The target was a bacterial DUF559 domain-containing protein.

Target sequence: MSRLASQFERLWALHRGPALTKEVTFYPGRRFRFDYAHQAINGFKAAIELDGGVFVGGRHSRGMGQVRDAEKGRLAAYSGWNVIHFTSKCLTLENIKQAVEWFWKKIKERA

Starting nanobody, numbered sequentially along the chain: DVQLVESGGGLVQPGGSLRLSCAASESIASAPQNAWYRQGPGEQRELVAVILRDDLIQYADSVKGRFTISRDNAKNMVYLLMSNLRPEDTAVYYCNRDVRTPWGQGTQVTVSS

Co-folded model of the target and the binder:
């Protein structure tokens, strides 16, 4: 488990966020995965992506990585997924608190 | 390390009933939620029943009216009472509570004549 993933999970648990499933595939016939996802009973679908290599020439900075990320984003959107991204710089107590509150709000909404 | 152990599965006829149990190694009252998931062959785990924080209970439409989730905080147990079982309920059933808790081995429920 990466350092970023450990930090995310600690903060999510600290704020008592809803359960998340890890490494979730979302599109038949493709190998795209979300780092974390929640699919609520009322139809709300949200995913969390931890973008650990964004700032220092990681996979997401290379041209082919950017093409795959764009396709993943489009397919997620067409499939009804709300995708939330965190980088190391924005993985903070306040931002996680805000995300947790949003998840609980959406999970409790009537369909 | 929180550990969850599922039990109570088995082979049952359509229309039958089973009660699944989830034993937790730590207090279930401190968990942000207590949930049952199931996973059929070749499928991803799906949420079927949950006790949310604030004790709100939700069920998937496919099990509503047939399944009942409950808990016993004194015994650190979460239960799923399944009634009027159908062949499509055949799956491995898992309990879970938060993002840091590893999945257990699950308990197999098979509904067939």
């Amino acid at each position: 488990m990466s350092r970023l993933a450990s930090q995310f999970e600690r903060l999510w648990a600290l704020h008592r966020g809803p359960a998340l499933t890890k490494e979730v595939t979302f599109y038949p016939g493709r190998r795209f995965r979300f780092d974390y996802a929640h699919q609520a009973i009322n139809g709300f679908k949200a995913a969390i992506e931890l973008d650990g290599g964004v700032f220092v020439g990681g996979r997401h900075s290379r041209g082919m990585g950017q093409v795959r990320d764009a396709e993943k984003g489009r397919l997620a959107a067409y499939s009804g997924w709300n995708v939330i991204h965190f980088t190391s710089k924005c993985l903070t107590l306040e931002n996680i608190k805000q995300a947790v509150e949003w998840f609980w709000k959406k999970i409790k909404e009537r369909a | 390390d929180v550990q969850l152990v599922e039990s109570g599965g088995g082979l049952v006829q359509p229309g039958g009933s089973l009660r699944l149990s989830c034993a937790a190694s730590e207090s279930i009252a401190s968990a942000p939620q207590n949930a049952w998931y199931r996973q059929g062959p070749g499928e991803q785990r799906e949420l079927v029943a949950v006790i949310l924080r604030d004790d709100l209970i939700q069920y998937a439409d496919s099990v509503k009216g047939r399944f009942t989730i409950s808990r016993d905080n004194a015994k650190n147990m979460v239960y799923l009472l399944m009634s009027n079982l159908r062949p499509e309920d055949t799956a491995v059933y898992y309990c879970n509570r938060d993002v840091r808790t590893p999945w257990g081995q699950g308990t197999q429920v098979t509904v067939s004549s």

All structures and effects on binding described here were predicted by computer, and none was measured.

## Step 1: Ser30Asn

Ser30Asn, in the nanobody's CDR1, sent computed binding up. The starting design could not be placed reliably on the target, but the mutant settled with the backbone of Asn30 hydrogen-bonded to Arg16, in a target loop. Since that bond used the main chain, the new side chain may have helped indirectly, perhaps by favoring a suitable CDR1 conformation. This mutant became the template.

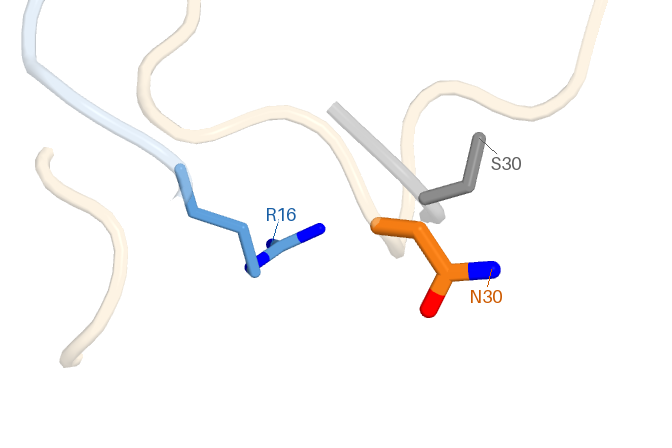
Ser30Asn beside target Arg16, with the old side chain in gray, the new one in orange and the target in blue. Dashes in these pictures mark polar contacts in a single prediction; only those that persist from model to model count as bonds in the text.

## Step 2: Asp98Glu

With Asp98Glu in CDR3, computed binding went down sharply. Asp98 had only grazed the target's Ala19, yet lengthening it by one methylene left the complex without a dependable arrangement. Keeping the negative charge was evidently not enough, and so faint a contact did not explain the loss.

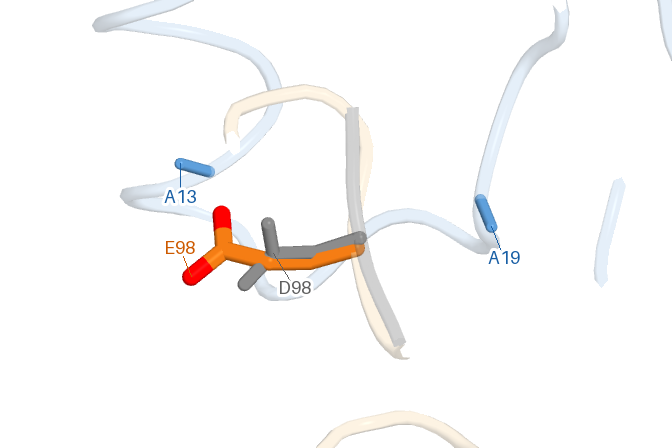
Asp98Glu with target residues Ala13 and Ala19.

## Step 3: Val99Ile

Next door, Val99Ile lowered computed binding. Val99 had nestled against the target's Glu9, Trp12, Leu20 and Tyr36, a largely hydrophobic site where a helix, a loop and a strand met. Isoleucine is just as greasy and also beta-branched, but the mutant did not dock convincingly. The site probably had little room for an extra carbon.

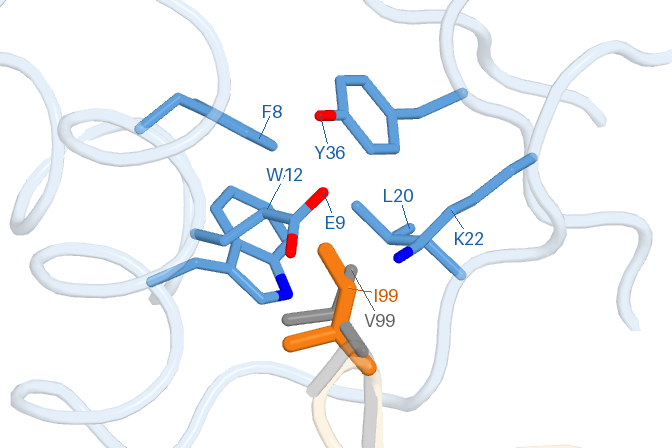
Val99Ile among target residues including Glu9, Trp12, Leu20 and Tyr36.

## Step 4: Arg53Phe

Computed binding went down when Arg53Phe was introduced into CDR2. Arg53 had lain against the target's Trp104, with its positive charge close to those of Arg16 and Lys108. Removing that repulsion might have been expected to help, but on this template the phenylalanine mutant had no well-defined placement. The contacts did not reveal why.

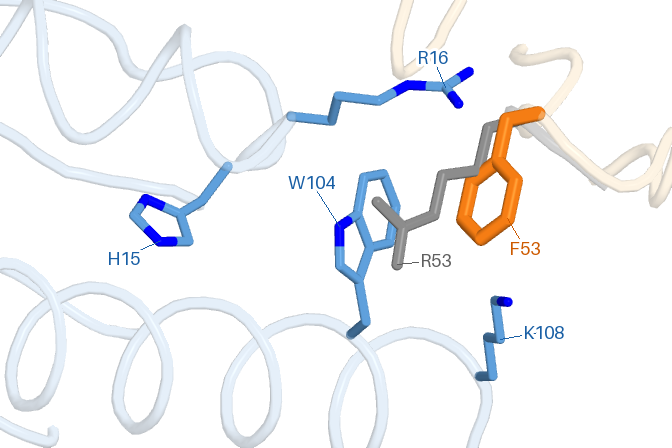
Arg53Phe with target residues His15, Arg16, Trp104 and Lys108.

## Step 5: Gln58Met

Gln58Met, at the far end of CDR2, brought a large fall in computed binding. The glutamine had made only light contact with the target's Ile41 and Ile107, and with methionine the docking became uncertain. Those hydrophobic neighbors looked suited to methionine, so the loss suggested that the amide, with its capacity for hydrogen bonding, mattered more than its contacts showed.

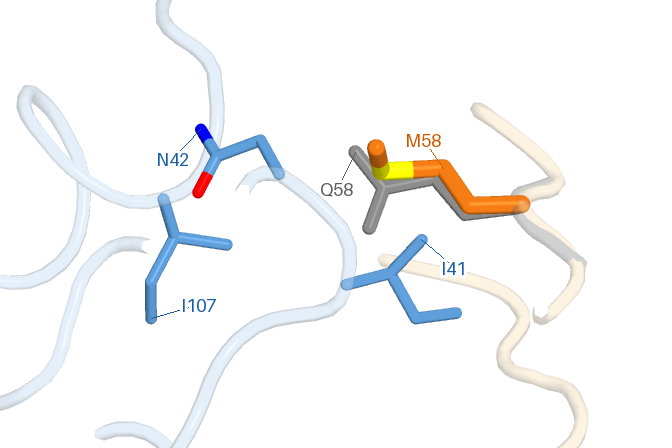
Gln58Met, overlaid on the template's pose, near target Ile41, Asn42 and Ile107.

## Step 6: Ala31Trp

Back in CDR1, Ala31Trp drove computed binding steeply down. Ala31 had just brushed the target's Arg16. An indole can stack against an arginine, but here no credible complex emerged. So large a ring may have crowded the target or distorted the stretch of CDR1 that presented Asn30.

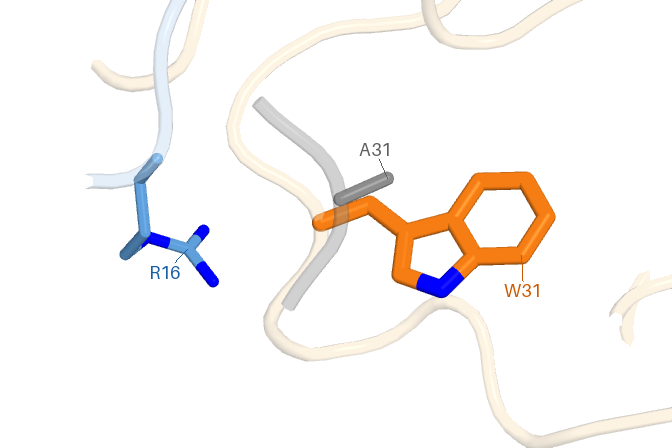
Ala31Trp, superimposed on the template's pose, next to target Arg16.

## Step 7: Leu52Ile

Computed binding went up with Leu52Ile in CDR2. Leu52 had rested on Trp104, Ile107 and Lys108, along one face of a target helix. Ile52 kept only the Trp104 contact, and the salt bridge from the nanobody's Asp54 to Lys108 also disappeared. The gain therefore came with fewer contacts, which left it unexplained, although beta-branching may have steadied the base of CDR2. The template now carried Ser30Asn + Leu52Ile.

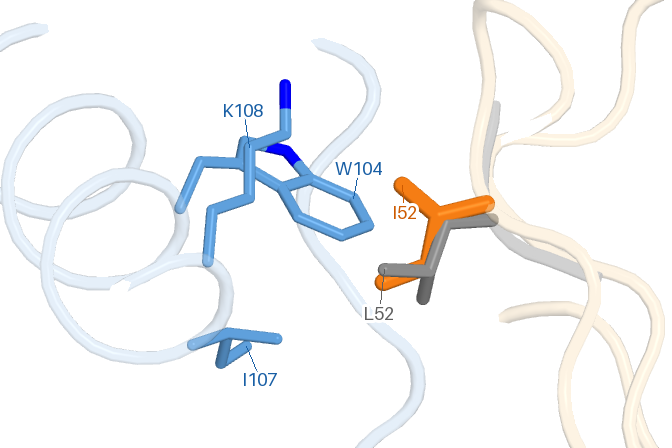
Leu52Ile facing target Trp104, Ile107 and Lys108.

## Step 8: Leu56Ile

The same exchange further along CDR2, Leu56Ile, left computed binding essentially unchanged. Both side chains leaned on the target's Lys108, whose long aliphatic stem can partner a hydrophobic residue. The salt bridge between nanobody Asp54 and Lys108 returned without evident benefit, suggesting that it contributed little. The template kept Leu56.

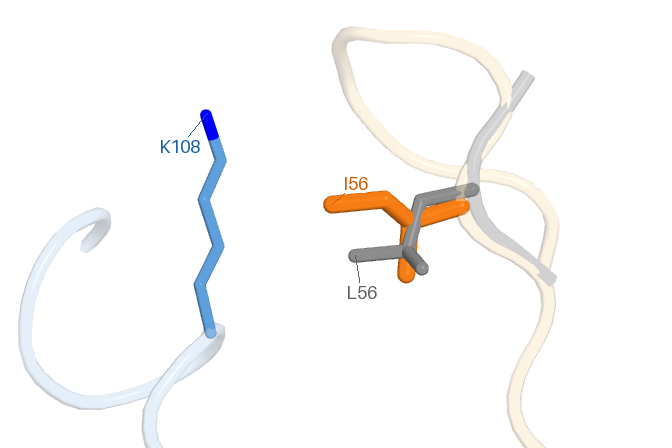
Leu56Ile alongside target Lys108.

## Step 9: Arg100Phe

Arg100Phe in CDR3 cut computed binding severely. Arg100 had lain along a target helix, against Glu9 and Ala13, whereas the mutant found no reliable position. A flexible, positively charged side chain plausibly suited a surface bearing a glutamate better than a rigid, neutral ring did, though the contact seen was packing rather than a salt bridge.

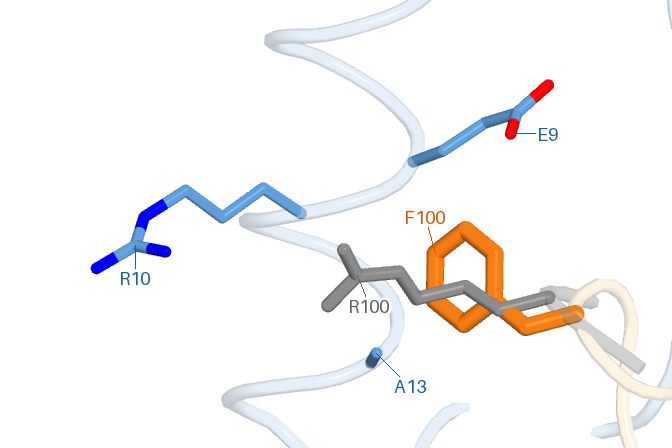
Arg100Phe with target residues Glu9, Arg10 and Ala13.

## Step 10: Asp98Ser

Under Asp98Ser, computed binding went down. The complex remained defined, and serine skimmed the target's Ala19 just as aspartate had. With no change in contact to account for the decline, one possibility was that the carboxylate helped organize CDR3 itself, a job a small hydroxyl could do only partly.

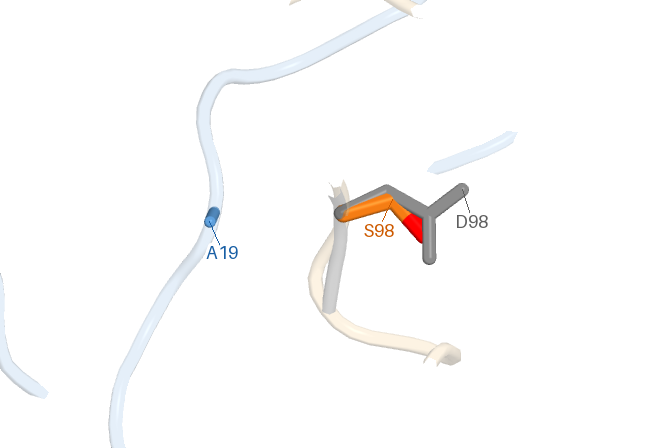
Asp98Ser near target Ala19.

## Step 11: Val99Lys

Val99Lys took computed binding a long way down. The nanobody shifted to a different pose, in which the packing against the target's Glu9, Trp12, Leu20 and Tyr36 was gone and Lys99 only glanced off Arg16. A long, charged side chain was probably costly to bury there, even with Glu9 nearby. Together with the isoleucine result, this pointed to a site that wanted something both small and nonpolar.

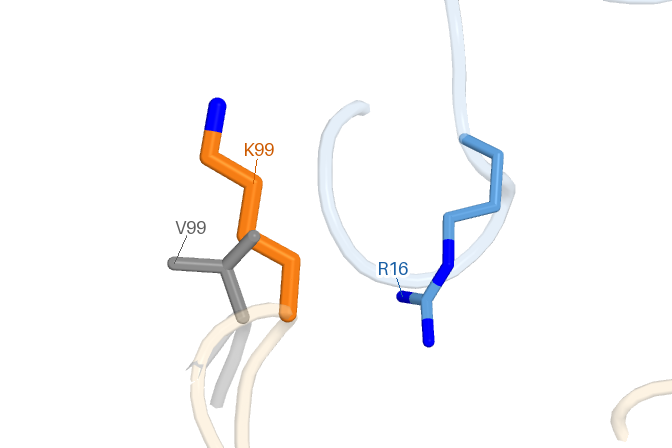
Val99Lys near target Arg16, with the previous nanobody superimposed on the new pose.

## Step 12: Asp98Asn

Computed binding dropped heavily with Asp98Asn. Asparagine preserved both the shape of aspartate and its slight contact with the target's Ala19. Elsewhere, the nanobody's Ile52 even picked up packing against Lys108, and Asp54 regained its salt bridge to that residue, so the contacts gave no reason for the fall. Set beside the glutamate result, it suggested that position 98 needed the negative charge and the short reach together.

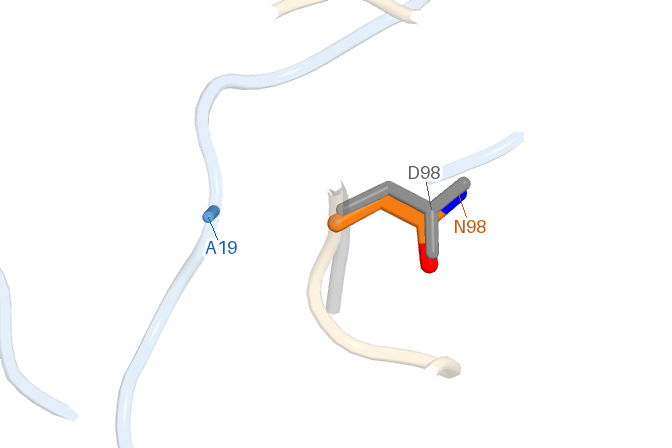
Asp98Asn beside target Ala19.

## Step 13: Asp98Leu

Asp98Leu pushed computed binding far down. In place of aspartate's marginal contact with the target's Ala19, there was no trustworthy docking at all. Leucine branches at the same carbon as aspartate but is wholly nonpolar, so the result fitted the idea that the carboxylate had a structural role.

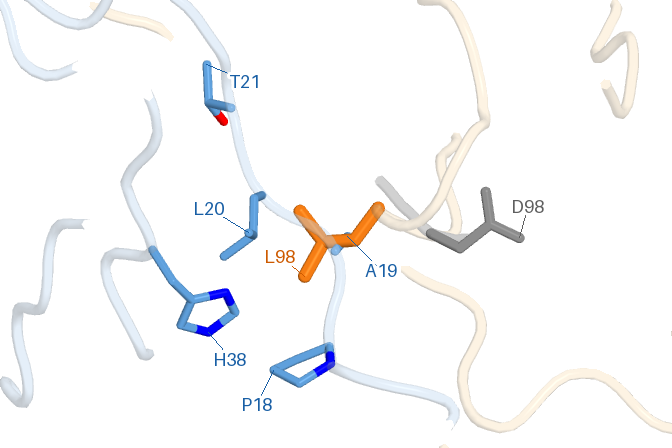
Asp98Leu, laid over the template's pose, near target Pro18, Ala19, Leu20, Thr21 and His38.

## Step 14: Gln33Tyr

In CDR1, Gln33Tyr caused a major drop in computed binding. Gln33 had sat against Ala19 in the target loop, and with tyrosine the nanobody could no longer be positioned with any certainty. The phenol ring is bulkier and stiffer than glutamine, and probably could not reproduce the fit of a slender, amide-tipped side chain against that loop.

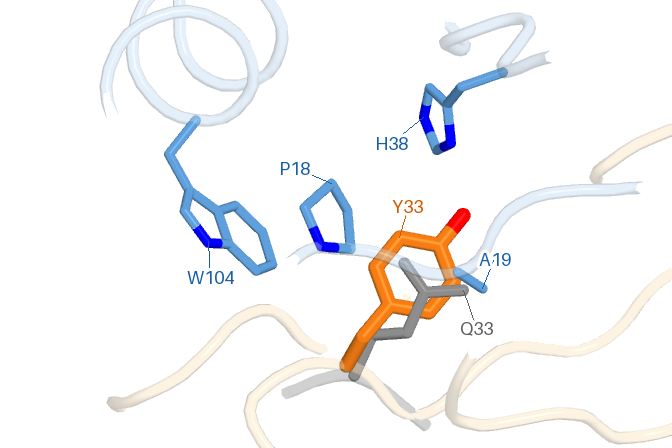
Gln33Tyr with target residues Pro18, Ala19, His38 and Trp104.

## Step 15: Arg53Phe with Ile52 present

Arg53Phe, tried again on the template containing Ile52, raised computed binding. Arg53 had been close to the like charge of the target's Arg16, whereas Phe53 packed against both Arg16 and Trp104. The nanobody's Gln33 also gained a hydrogen bond to the backbone of target Ala19. An aromatic ring suits such neighbors, since it can lie against a guanidinium group and an indole without charge repulsion.

This same mutation had lowered computed binding in step 4, and the two templates differed only at position 52. Isoleucine there may have let the ring seat in a way that leucine did not. The template became Ser30Asn + Leu52Ile + Arg53Phe.

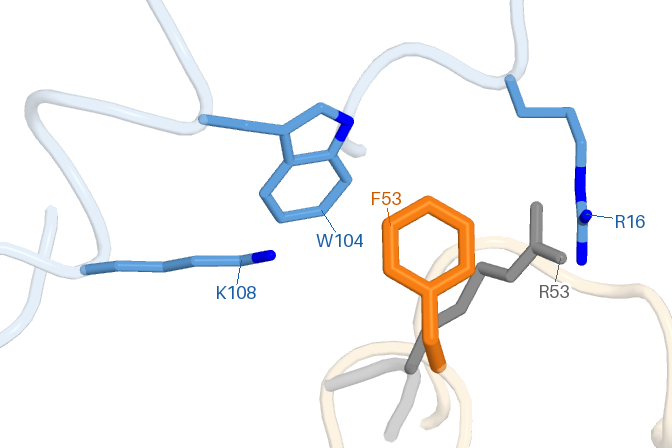
Arg53Phe with target Arg16, Trp104 and Lys108.

## Step 16: Leu56Phe

Computed binding went down with Leu56Phe. Like leucine, the phenylalanine rested on the target's Lys108, and it found no additional partner. The contacts alone did not explain the decline, but since isoleucine had been tolerated, a medium-sized aliphatic side chain seemed to fit this spot better than a broad ring.

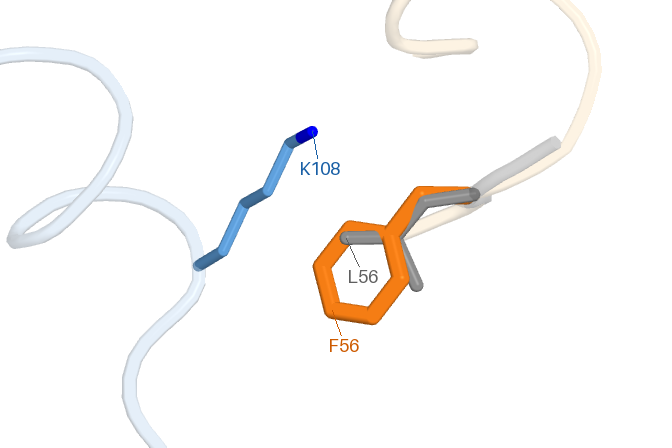
Leu56Phe against target Lys108.

## Step 17: Gln33Leu

Gln33Leu sent computed binding down by a wide margin. In this template, Gln33 both packed against the target's Ala19 and hydrogen-bonded to its backbone, while the leucine mutant had no convincing pose. Leucine is of similar size but cannot make that side-chain bond. With tyrosine also disfavored, the position appeared to need glutamine's particular combination of reach and polarity.

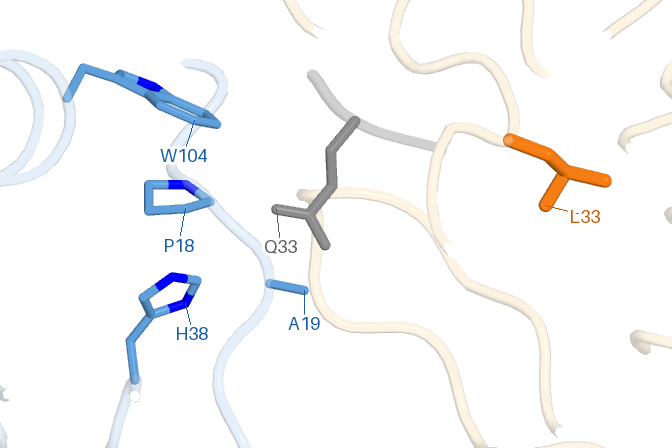
Gln33Leu, overlaid on the template's pose, near target Pro18, Ala19, His38 and Trp104.

## Step 18: Ala29Val

Ala29Val in CDR1 made no real difference to computed binding. Alanine and valine each made only glancing contact with the target's Arg16. The position seemed to lie at the rim of the interface, where two extra methyl groups neither filled a space nor got in the way. The template retained Ala29.

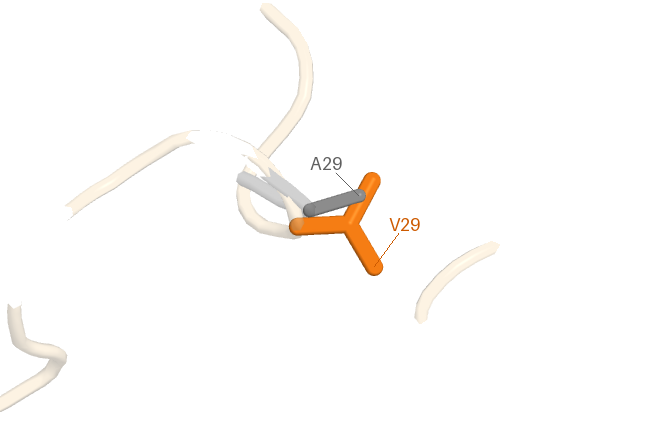
Ala29Val, with no target residue near enough to be shown.

## Step 19: Asp98Gly

With Asp98Gly, computed binding fell a great deal. Glycine still made the faint contact with the target's Ala19, but CDR1 engaged the target loop differently: the nanobody's Gln33 gained packing against Pro18, while its Pro32 lost contact with Gly17. Removing the side chain may have loosened CDR3 and disturbed the neighboring loop, again consistent with a structural role for aspartate.

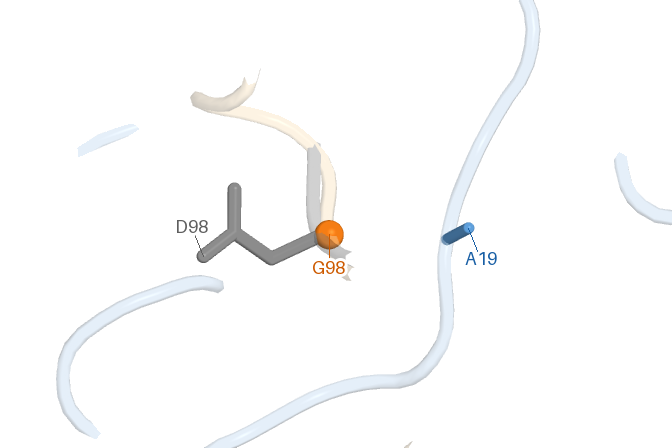
Asp98Gly next to target Ala19.

## The resulting design

The best design was Ser30Asn + Leu52Ile + Arg53Phe, from step 15. Its computed binding was far above that of the starting nanobody, and its interface was predicted with confidence.

Final sequence: DVQLVESGGGLVQPGGSLRLSCAASESIANAPQNAWYRQGPGEQRELVAVIIFDDLIQYADSVKGRFTISRDNAKNMVYLLMSNLRPEDTAVYYCNRDVRTPWGQGTQVTVSS

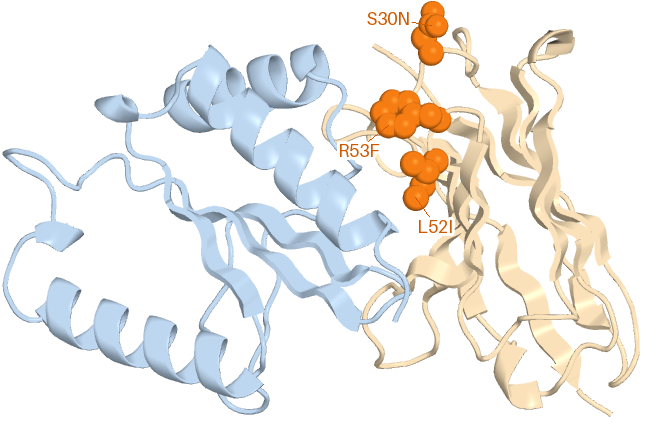
The whole final complex, with the target in pale blue, the nanobody in pale orange and the side chains that differ from the start as orange spheres.

## What the target wanted

In CDR3, the predictions favored a small, nonpolar Val99 against the target's Glu9, Trp12, Leu20 and Tyr36, and a long, basic Arg100 along Glu9 and Ala13. Aspartate was preferred at position 98 over every replacement tried, although it hardly met the target.

CDR1 held the target loop from Arg16 to Ala19. The favored arrangement had Asn30 bonding through its backbone to Arg16, a small residue at 31, Pro32 packed against Arg16, Gly17 and Trp104, and the amide of Gln33 bonding to the backbone of Ala19.

In CDR2, the predictions favored Ile52 on the target's Trp104 and, with that isoleucine in place, an aromatic Phe53 against Arg16 and Trp104. Leucine or isoleucine served at position 56, against Lys108. Position 58 was better with glutamine, which in the final model packed against Ile41 and hydrogen-bonded to the backbone of Ile107. The framework added Leu47 against target Ile41 and hydrogen bonds from Gln44 to target Thr25, though neither position was varied.

The predictions argued against bulky rings at nanobody positions 31, 33, 56 and 100, extra length or charge at 99, and nonpolar substitutes for Gln33, Gln58 or Asp98. They gave no reason to pursue the salt bridge from Asp54 to the target's Lys108, which came and went without tracking computed binding. Overall, they favored closely fitted packing and hydrogen bonds involving the backbone, with an aromatic ring added only where the neighboring residue allowed it.